The starting design is a 92-residue minibinder set against a tail terminator protein. All structures and outcomes here reflect how a computational model sees the interface, and none comes from an experiment.

Target sequence: MKREWVRYFVQQLKSLVEDDAVVIYEEDVCEKMQDIFDTIPVKYNMNIIAEEMFGGEAYYFKLVGNNNKEEFMELANNLEYLLRNNMVVVKSYTDFNNICNVIGRLGIKHKREVETNFAYERIWVIGIDREWK

Starting binder sequence: DRTLDLSKPENRELFARAAKALADLAAFVDPDDPEQVAKFDRRMEALLRNGKGLSEELDELARRYRAAPSGSLEKLVLGFKIGVLAERIARQ

This is the structural model for those sequences.
Amino acid sequence: MKREWVRYFVQQLKSLVEDDAVVIYEEDVCEKMQDIFDTIPVKYNMNIIAEEMFGGEAYYFKLVGNNNKEEFMELANNLEYLLRNNMVVVKSYTDFNNICNVIGRLGIKHKREVETNFAYERIWVIGIDREWK
Amino acid sequence: DRTLDLSKPENRELFARAAKALADLAAFVDPDDPEQVAKFDRRMEALLRNGKGLSEELDELARRYRAAPSGSLEKLVLGFKIGVLAERIARQ
């Protein structure tokens, strides 16, 4: 998947968290969203909306039940930062694991480093290739 | 049925989300890919049918959109503006 379309995906993920729902028109984006949501702890529904009313099939994603919106928004923000800066640093294994699962499912080659900062706290560094497009 | 009854709150919310989805998508359509352009236009025309008469400003943008050359950047910019305005009107 091209970097530009990964940016679109992250944008839709943020919309889902902020607004509890998002409409997706592209079938391949819809399939990728469902595939990714299988790898992170999110509860959602997807419904297909009537075709003629919207010029084809539309895919309506909605958050359901209990979701940790703060954790989910942090994931989206970390992904956006990673795409903008080609690296991100996190201080929790949960955040690290979620980022790696998402970018792995998107087919993004990445590097992982585990370090200890001067305050003896463990940190995780994720980097992606600057030339990736 | 080819249009949504926008007096129903659930349909109005769906219309708003469809409008936002098109506004977000407009920046990622490749104007040199005829298939992408045609799909975007079909989605946009469906939105415009559902939103007809919601406001004079939206109907004016619809006229400009339809007059703009197929596959032009101008048409995609108009599509973005339509999506933003349609969502705003629906959420009033």

The binder's first helix lies across a target helix bearing W5, Y8, Q12 and S15, and reaches the target's V23, Y25 and Y60. Its second helix faces the target loop at Y25 and E26 and the stretch from M53 to E57.

What happens with R43L, in the second helix, where the arginine hydrogen-bonds to the backbone of target Y25, G56 and E57 and rests against Y25, G55 and G56? The predicted effect is strongly negative, and the starting design remains the incumbent, the best so far. The model cannot place this variant reliably, perhaps because a leucine side chain offers the backbone no hydrogen bonds.

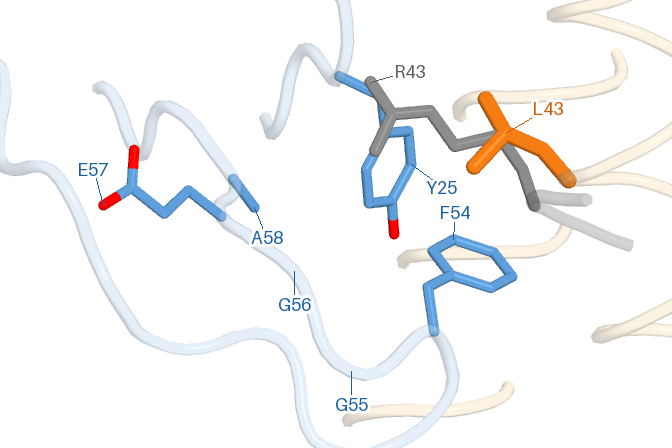
R43L, with the old side chain in gray, the new one in orange, and target Y25 and F54 to A58 in blue. Each close-up shows one of several predicted models, with close polar atoms joined by dashes; the text follows the consensus of the predictions, so the two can differ.

How do R17S and L25F fare in the first helix, where R17 bonds to the backbone of target D19 and A21, and L25 touches target W5 and Y8? The pair is expected to reduce affinity. Serine reaches only target V23, while phenylalanine keeps the leucine's partners and adds E26. The lost arginine bonds are a plausible cause, though neither substitution is tested alone.

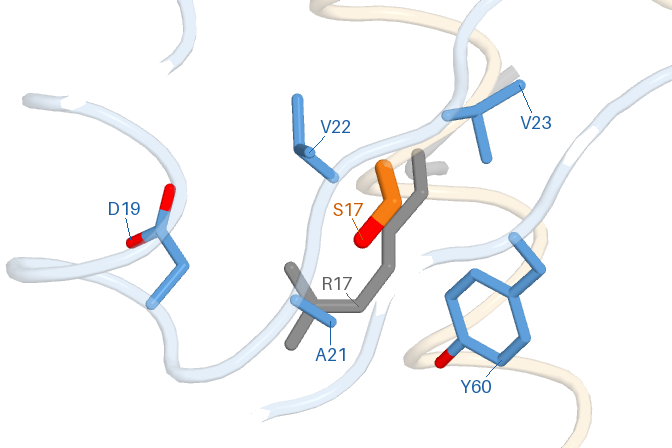
R17S beside target D19, A21, V23 and Y60.

Does Q36K matter, given that this second-helix glutamine only grazes target W5? The calculation favors it, and the variant becomes the incumbent. The lysine forms a salt bridge with target E26, which suggests that a nearly idle position now supplies a complementary charge.

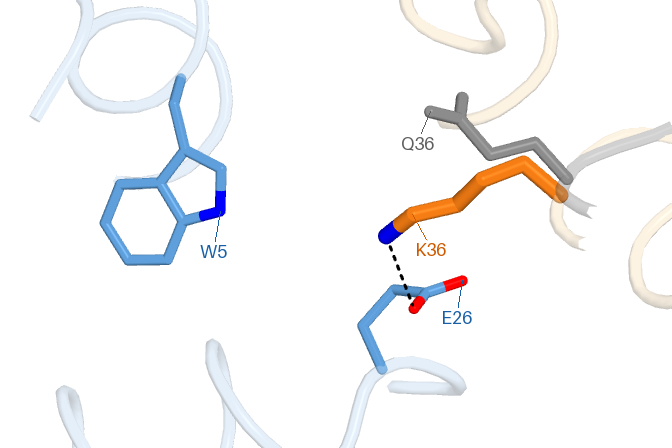
Q36K with target W5 and E26.

What of D24N, which removes the charge from a side chain hydrogen-bonded to target Q11? The predicted effect is about neutral, and the incumbent stays. Asparagine keeps that bond, so the charge seems dispensable. Elsewhere, binder K20 gains a salt bridge to target D19 while binder K36 loses its own.

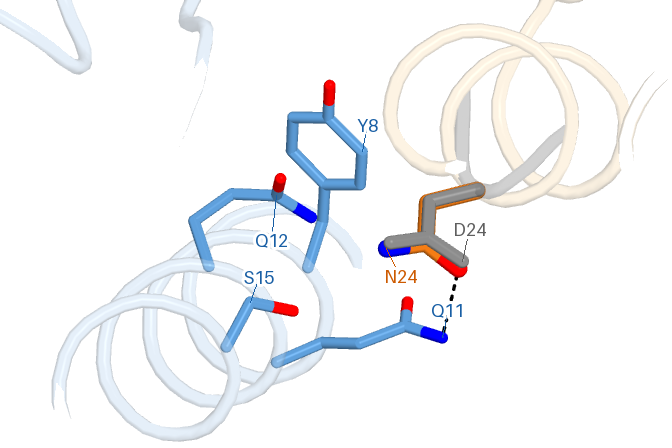
D24N among target Y8, Q11, Q12 and S15.

What follows from L22E with R43W, when both original residues lean on target Y25 and the arginine also bonds to the nearby backbone? The calculation strongly disfavors the pair and finds no dependable binding arrangement. An acid beside the tyrosine ring and a bulky indole against the loop could each be responsible.

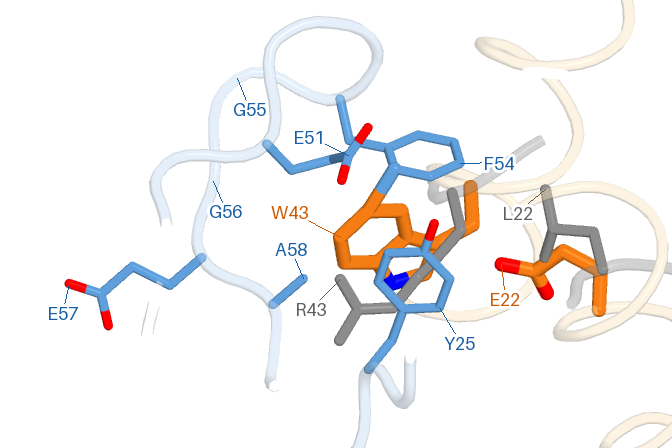
L22E and R43W around target Y25, E51 and F54 to A58.

How does R43M fare, putting a long, flexible, uncharged chain where arginine meets the target backbone? It is expected to reduce affinity greatly. Methionine lies against target Y25 and F54 without the hydrogen bonds, and binder A18 and L22 lose their contacts with Y25. Nonpolar contact apparently cannot replace the polar anchoring.

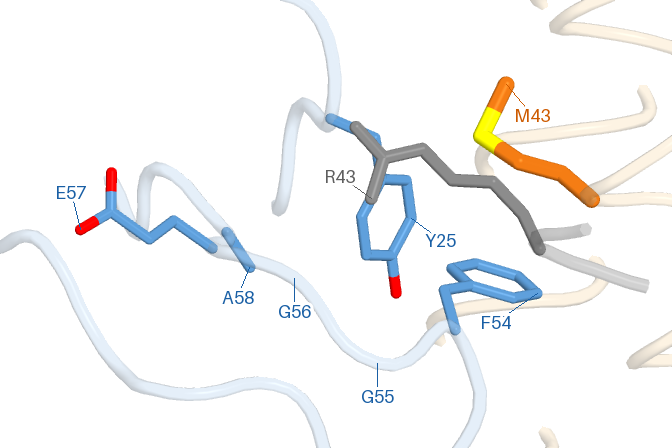
R43M near target Y25 and F54 to A58.

And R43Y, which brings a ring and a hydroxyl to those same backbone groups? The predicted effect is again strongly negative. Tyrosine touches target Y25 and F54 but makes no backbone bond, and binder A18 and L22 again release Y25. The rigid ring probably holds its hydroxyl away from a suitable partner.

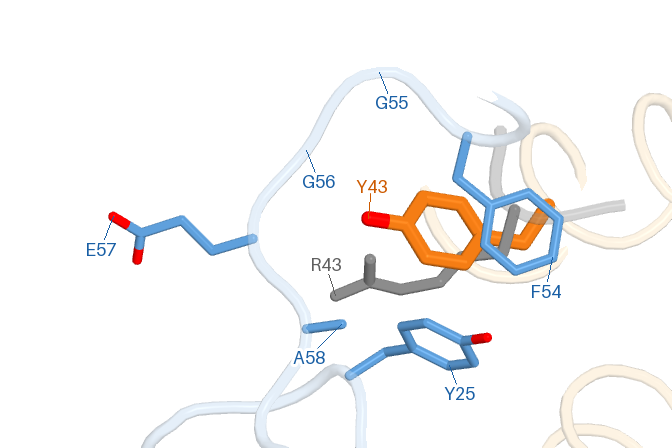
R43Y near target Y25 and F54 to A58.

What does L4A do, shortening a binder loop residue that rests on target M53? It is expected to enhance affinity and joins Q36K in the incumbent. Alanine hardly reaches M53, while binder F28 gains contact with target W5. The binder may settle a little differently, but the contacts offer no clear explanation.

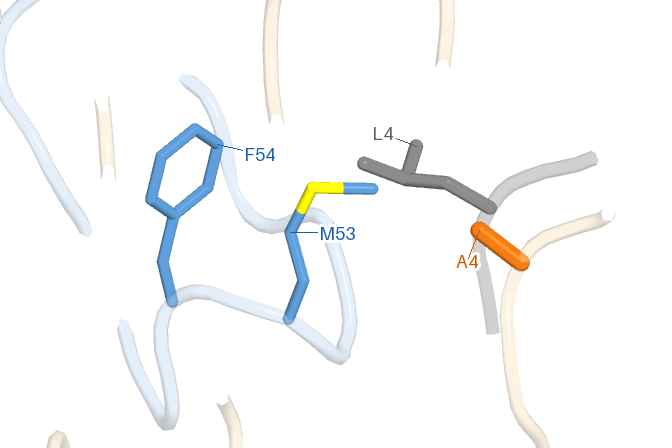
L4A beside target M53 and F54.

How does R17H compare, when the arginine bonds to target Y60 and the backbone of target D19 and A21? The calculation disfavors it. Histidine stays against target A21, V23 and Y60 but loses the hydrogen bonds, probably for lack of reach. A new salt bridge from binder K39 to target E26 does not appear to compensate.

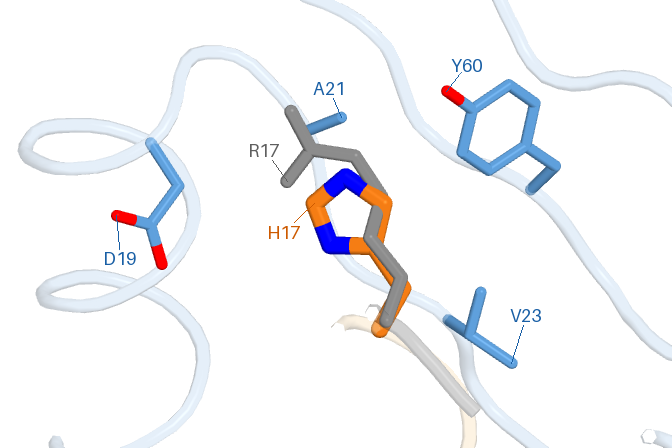
R17H with target D19, A21, V23 and Y60.

What about R43H, now that this arginine touches target Y25 and bonds to the backbone of F54 and E57? Predicted affinity is essentially unchanged, so the incumbent keeps arginine. Histidine contacts target Y25 and G56 and retains the F54 backbone bond. A well-placed hydrogen bond may therefore matter more than a full charge, although the earlier replacements were made before L4A.

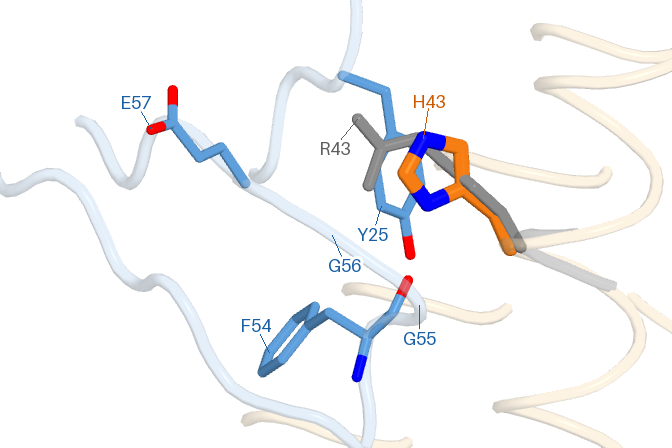
R43H against target Y25 and F54 to E57.

What comes of R17L with R43F, exchanging both backbone-bonding arginines for hydrophobic residues? The predicted effect is negative. Leucine touches target D19, A21, V23 and Y60, and phenylalanine touches target Y25 and G55. The missing hydrogen bonds likely outweigh the salt bridges that binder K20 gains with target E18 and D19.

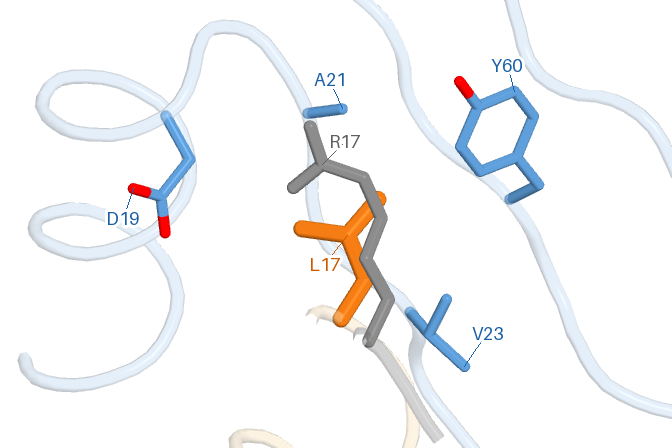
R17L with target D19, A21, V23 and Y60.

How do A21N and D24N fare together, where the binder's alanine sits against target V23 and Y25 and its aspartate bonds to target Q11? The variant is strongly disfavored by the calculation. Yet N21 adds a bond to the target V23 backbone, and N24 bonds to target Q12 and S15. Since D24N alone is about neutral in an earlier incumbent, suspicion falls on crowding at binder position 21.

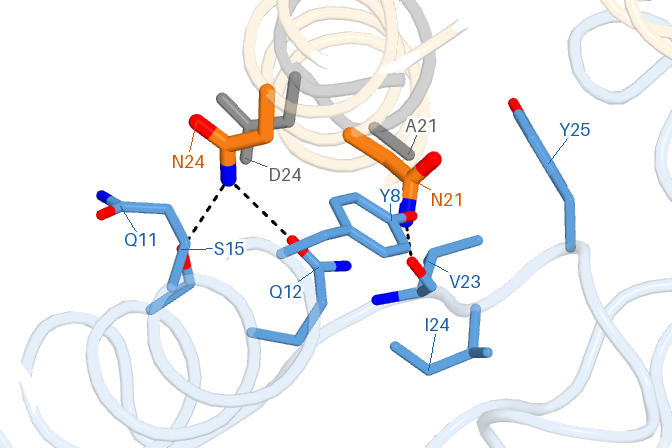
A21N and D24N near target Q11, Q12, S15, V23 and Y25.

Does L47K matter, given that this second-helix leucine only brushes target M53? It is expected to reduce affinity sharply. Lysine makes just as little contact, so the interface does not explain the result. The leucine might instead support the binder's own fold.

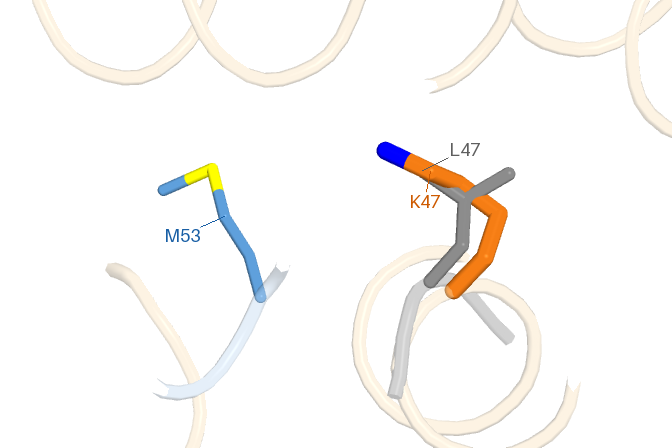
L47K beside target M53.

What if R43N shortens the residue bonded to the target F54 and E57 backbone, while L47Y enlarges the one skimming target M53? The calculation disfavors the combination. Asparagine stays on target Y25 and bonds to the G55 backbone instead, tyrosine remains peripheral, and binder R17 loses its bond to target Y60. Either substitution could account for the cost.

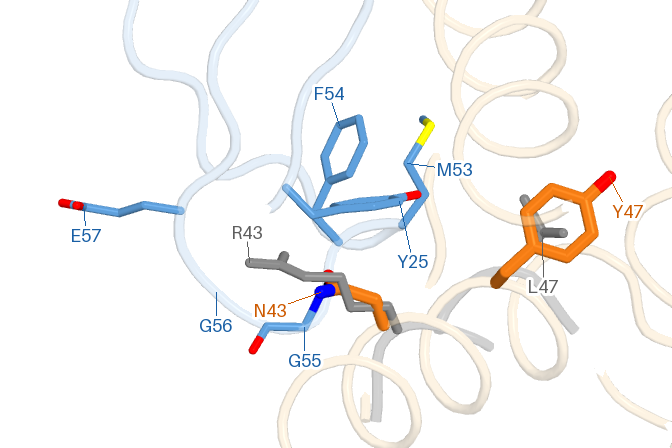
R43N and L47Y with target Y25 and M53 to E57.

How does added bulk from N11Y and A46L play out, where the asparagine scarcely meets target M53 and the alanine rests on it? The predicted effect is negative and large. Neither new residue gains a partner, and binder L14 loses contact with target Y60. One or both larger side chains may disturb how the helices sit.

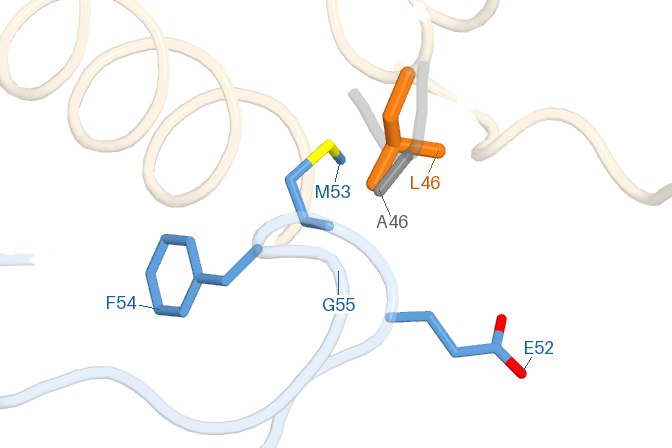
A46L beside target E52, M53, F54 and G55.

What results from D24Q with F28Y, where the aspartate bonds to target Q11 and the phenylalanine lies on target E4, W5 and Y8? The predicted effect is positive, and both substitutions enter the incumbent. Glutamine bonds to target Q12 and S15, tyrosine keeps the ring's contacts, and binder K20 gains a salt bridge with target D19. The longer amide may suit this helix face, but its contribution cannot be separated from the tyrosine's.

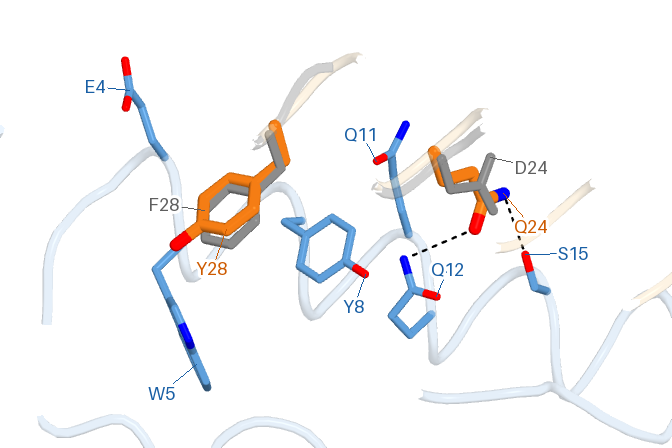
D24Q and F28Y along target E4, W5, Y8, Q11, Q12 and S15.

What of A18E with K20R, where the alanine touches target F54 and bonds through its backbone to target Y25, and the lysine pairs with target D19? The calculation strongly disfavors this variant and gives it no trustworthy placement. Arginine preserves the lysine's charge, so a glutamate pressed against aromatic residues is the likelier cause, though it is not tested alone.

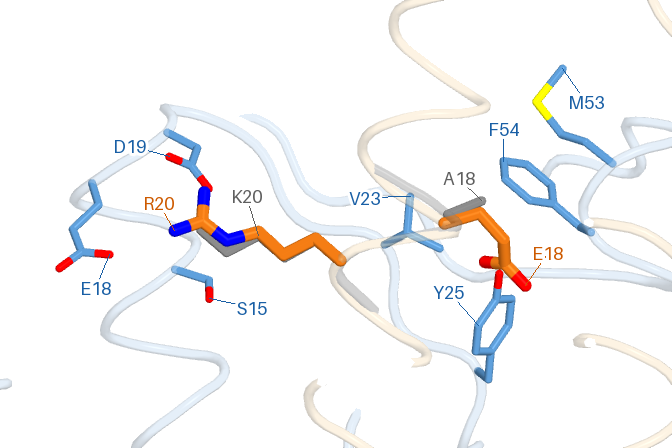
A18E and K20R, laid onto the earlier design's pose, near target D19, Y25 and F54.

The best design overall carries L4A, D24Q, F28Y and Q36K. It is strongly favored over the start, and its interface is predicted with confidence.

Final binder sequence: DRTADLSKPENRELFARAAKALAQLAAYVDPDDPEKVAKFDRRMEALLRNGKGLSEELDELARRYRAAPSGSLEKLVLGFKIGVLAERIARQ

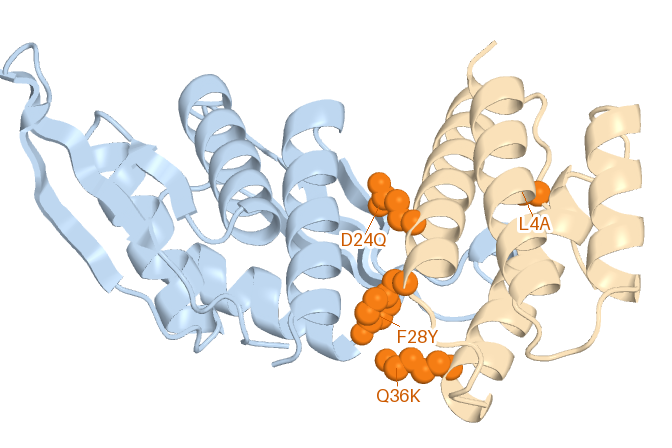
The final complex, with the target in pale blue, the binder in pale orange, and side chains that differ from the start as orange spheres.

The predictions favor a binder that surrounds target Y25, V23 and F54 with compact nonpolar residues, here binder A18, A21 and L22, and flanks that patch with hydrogen bonds. Binder position 43 does best with a side chain that bonds to the backbone around target F54, either arginine or, in the one setting tried, histidine. Position 17 does best with arginine, which reaches target A21 and Y60. Toward the edges, the calculation favors lysine at binder position 36 facing target E26, alanine at 4, and glutamine at 24 together with tyrosine at 28 along the target helix.

The predictions argue against hydrophobic replacements at binder position 43, shorter residues at 17, and lysine in place of L47. More tentatively, since the evidence comes from paired substitutions, they also discourage acids at 18 and 22 and added bulk at 21 and 46.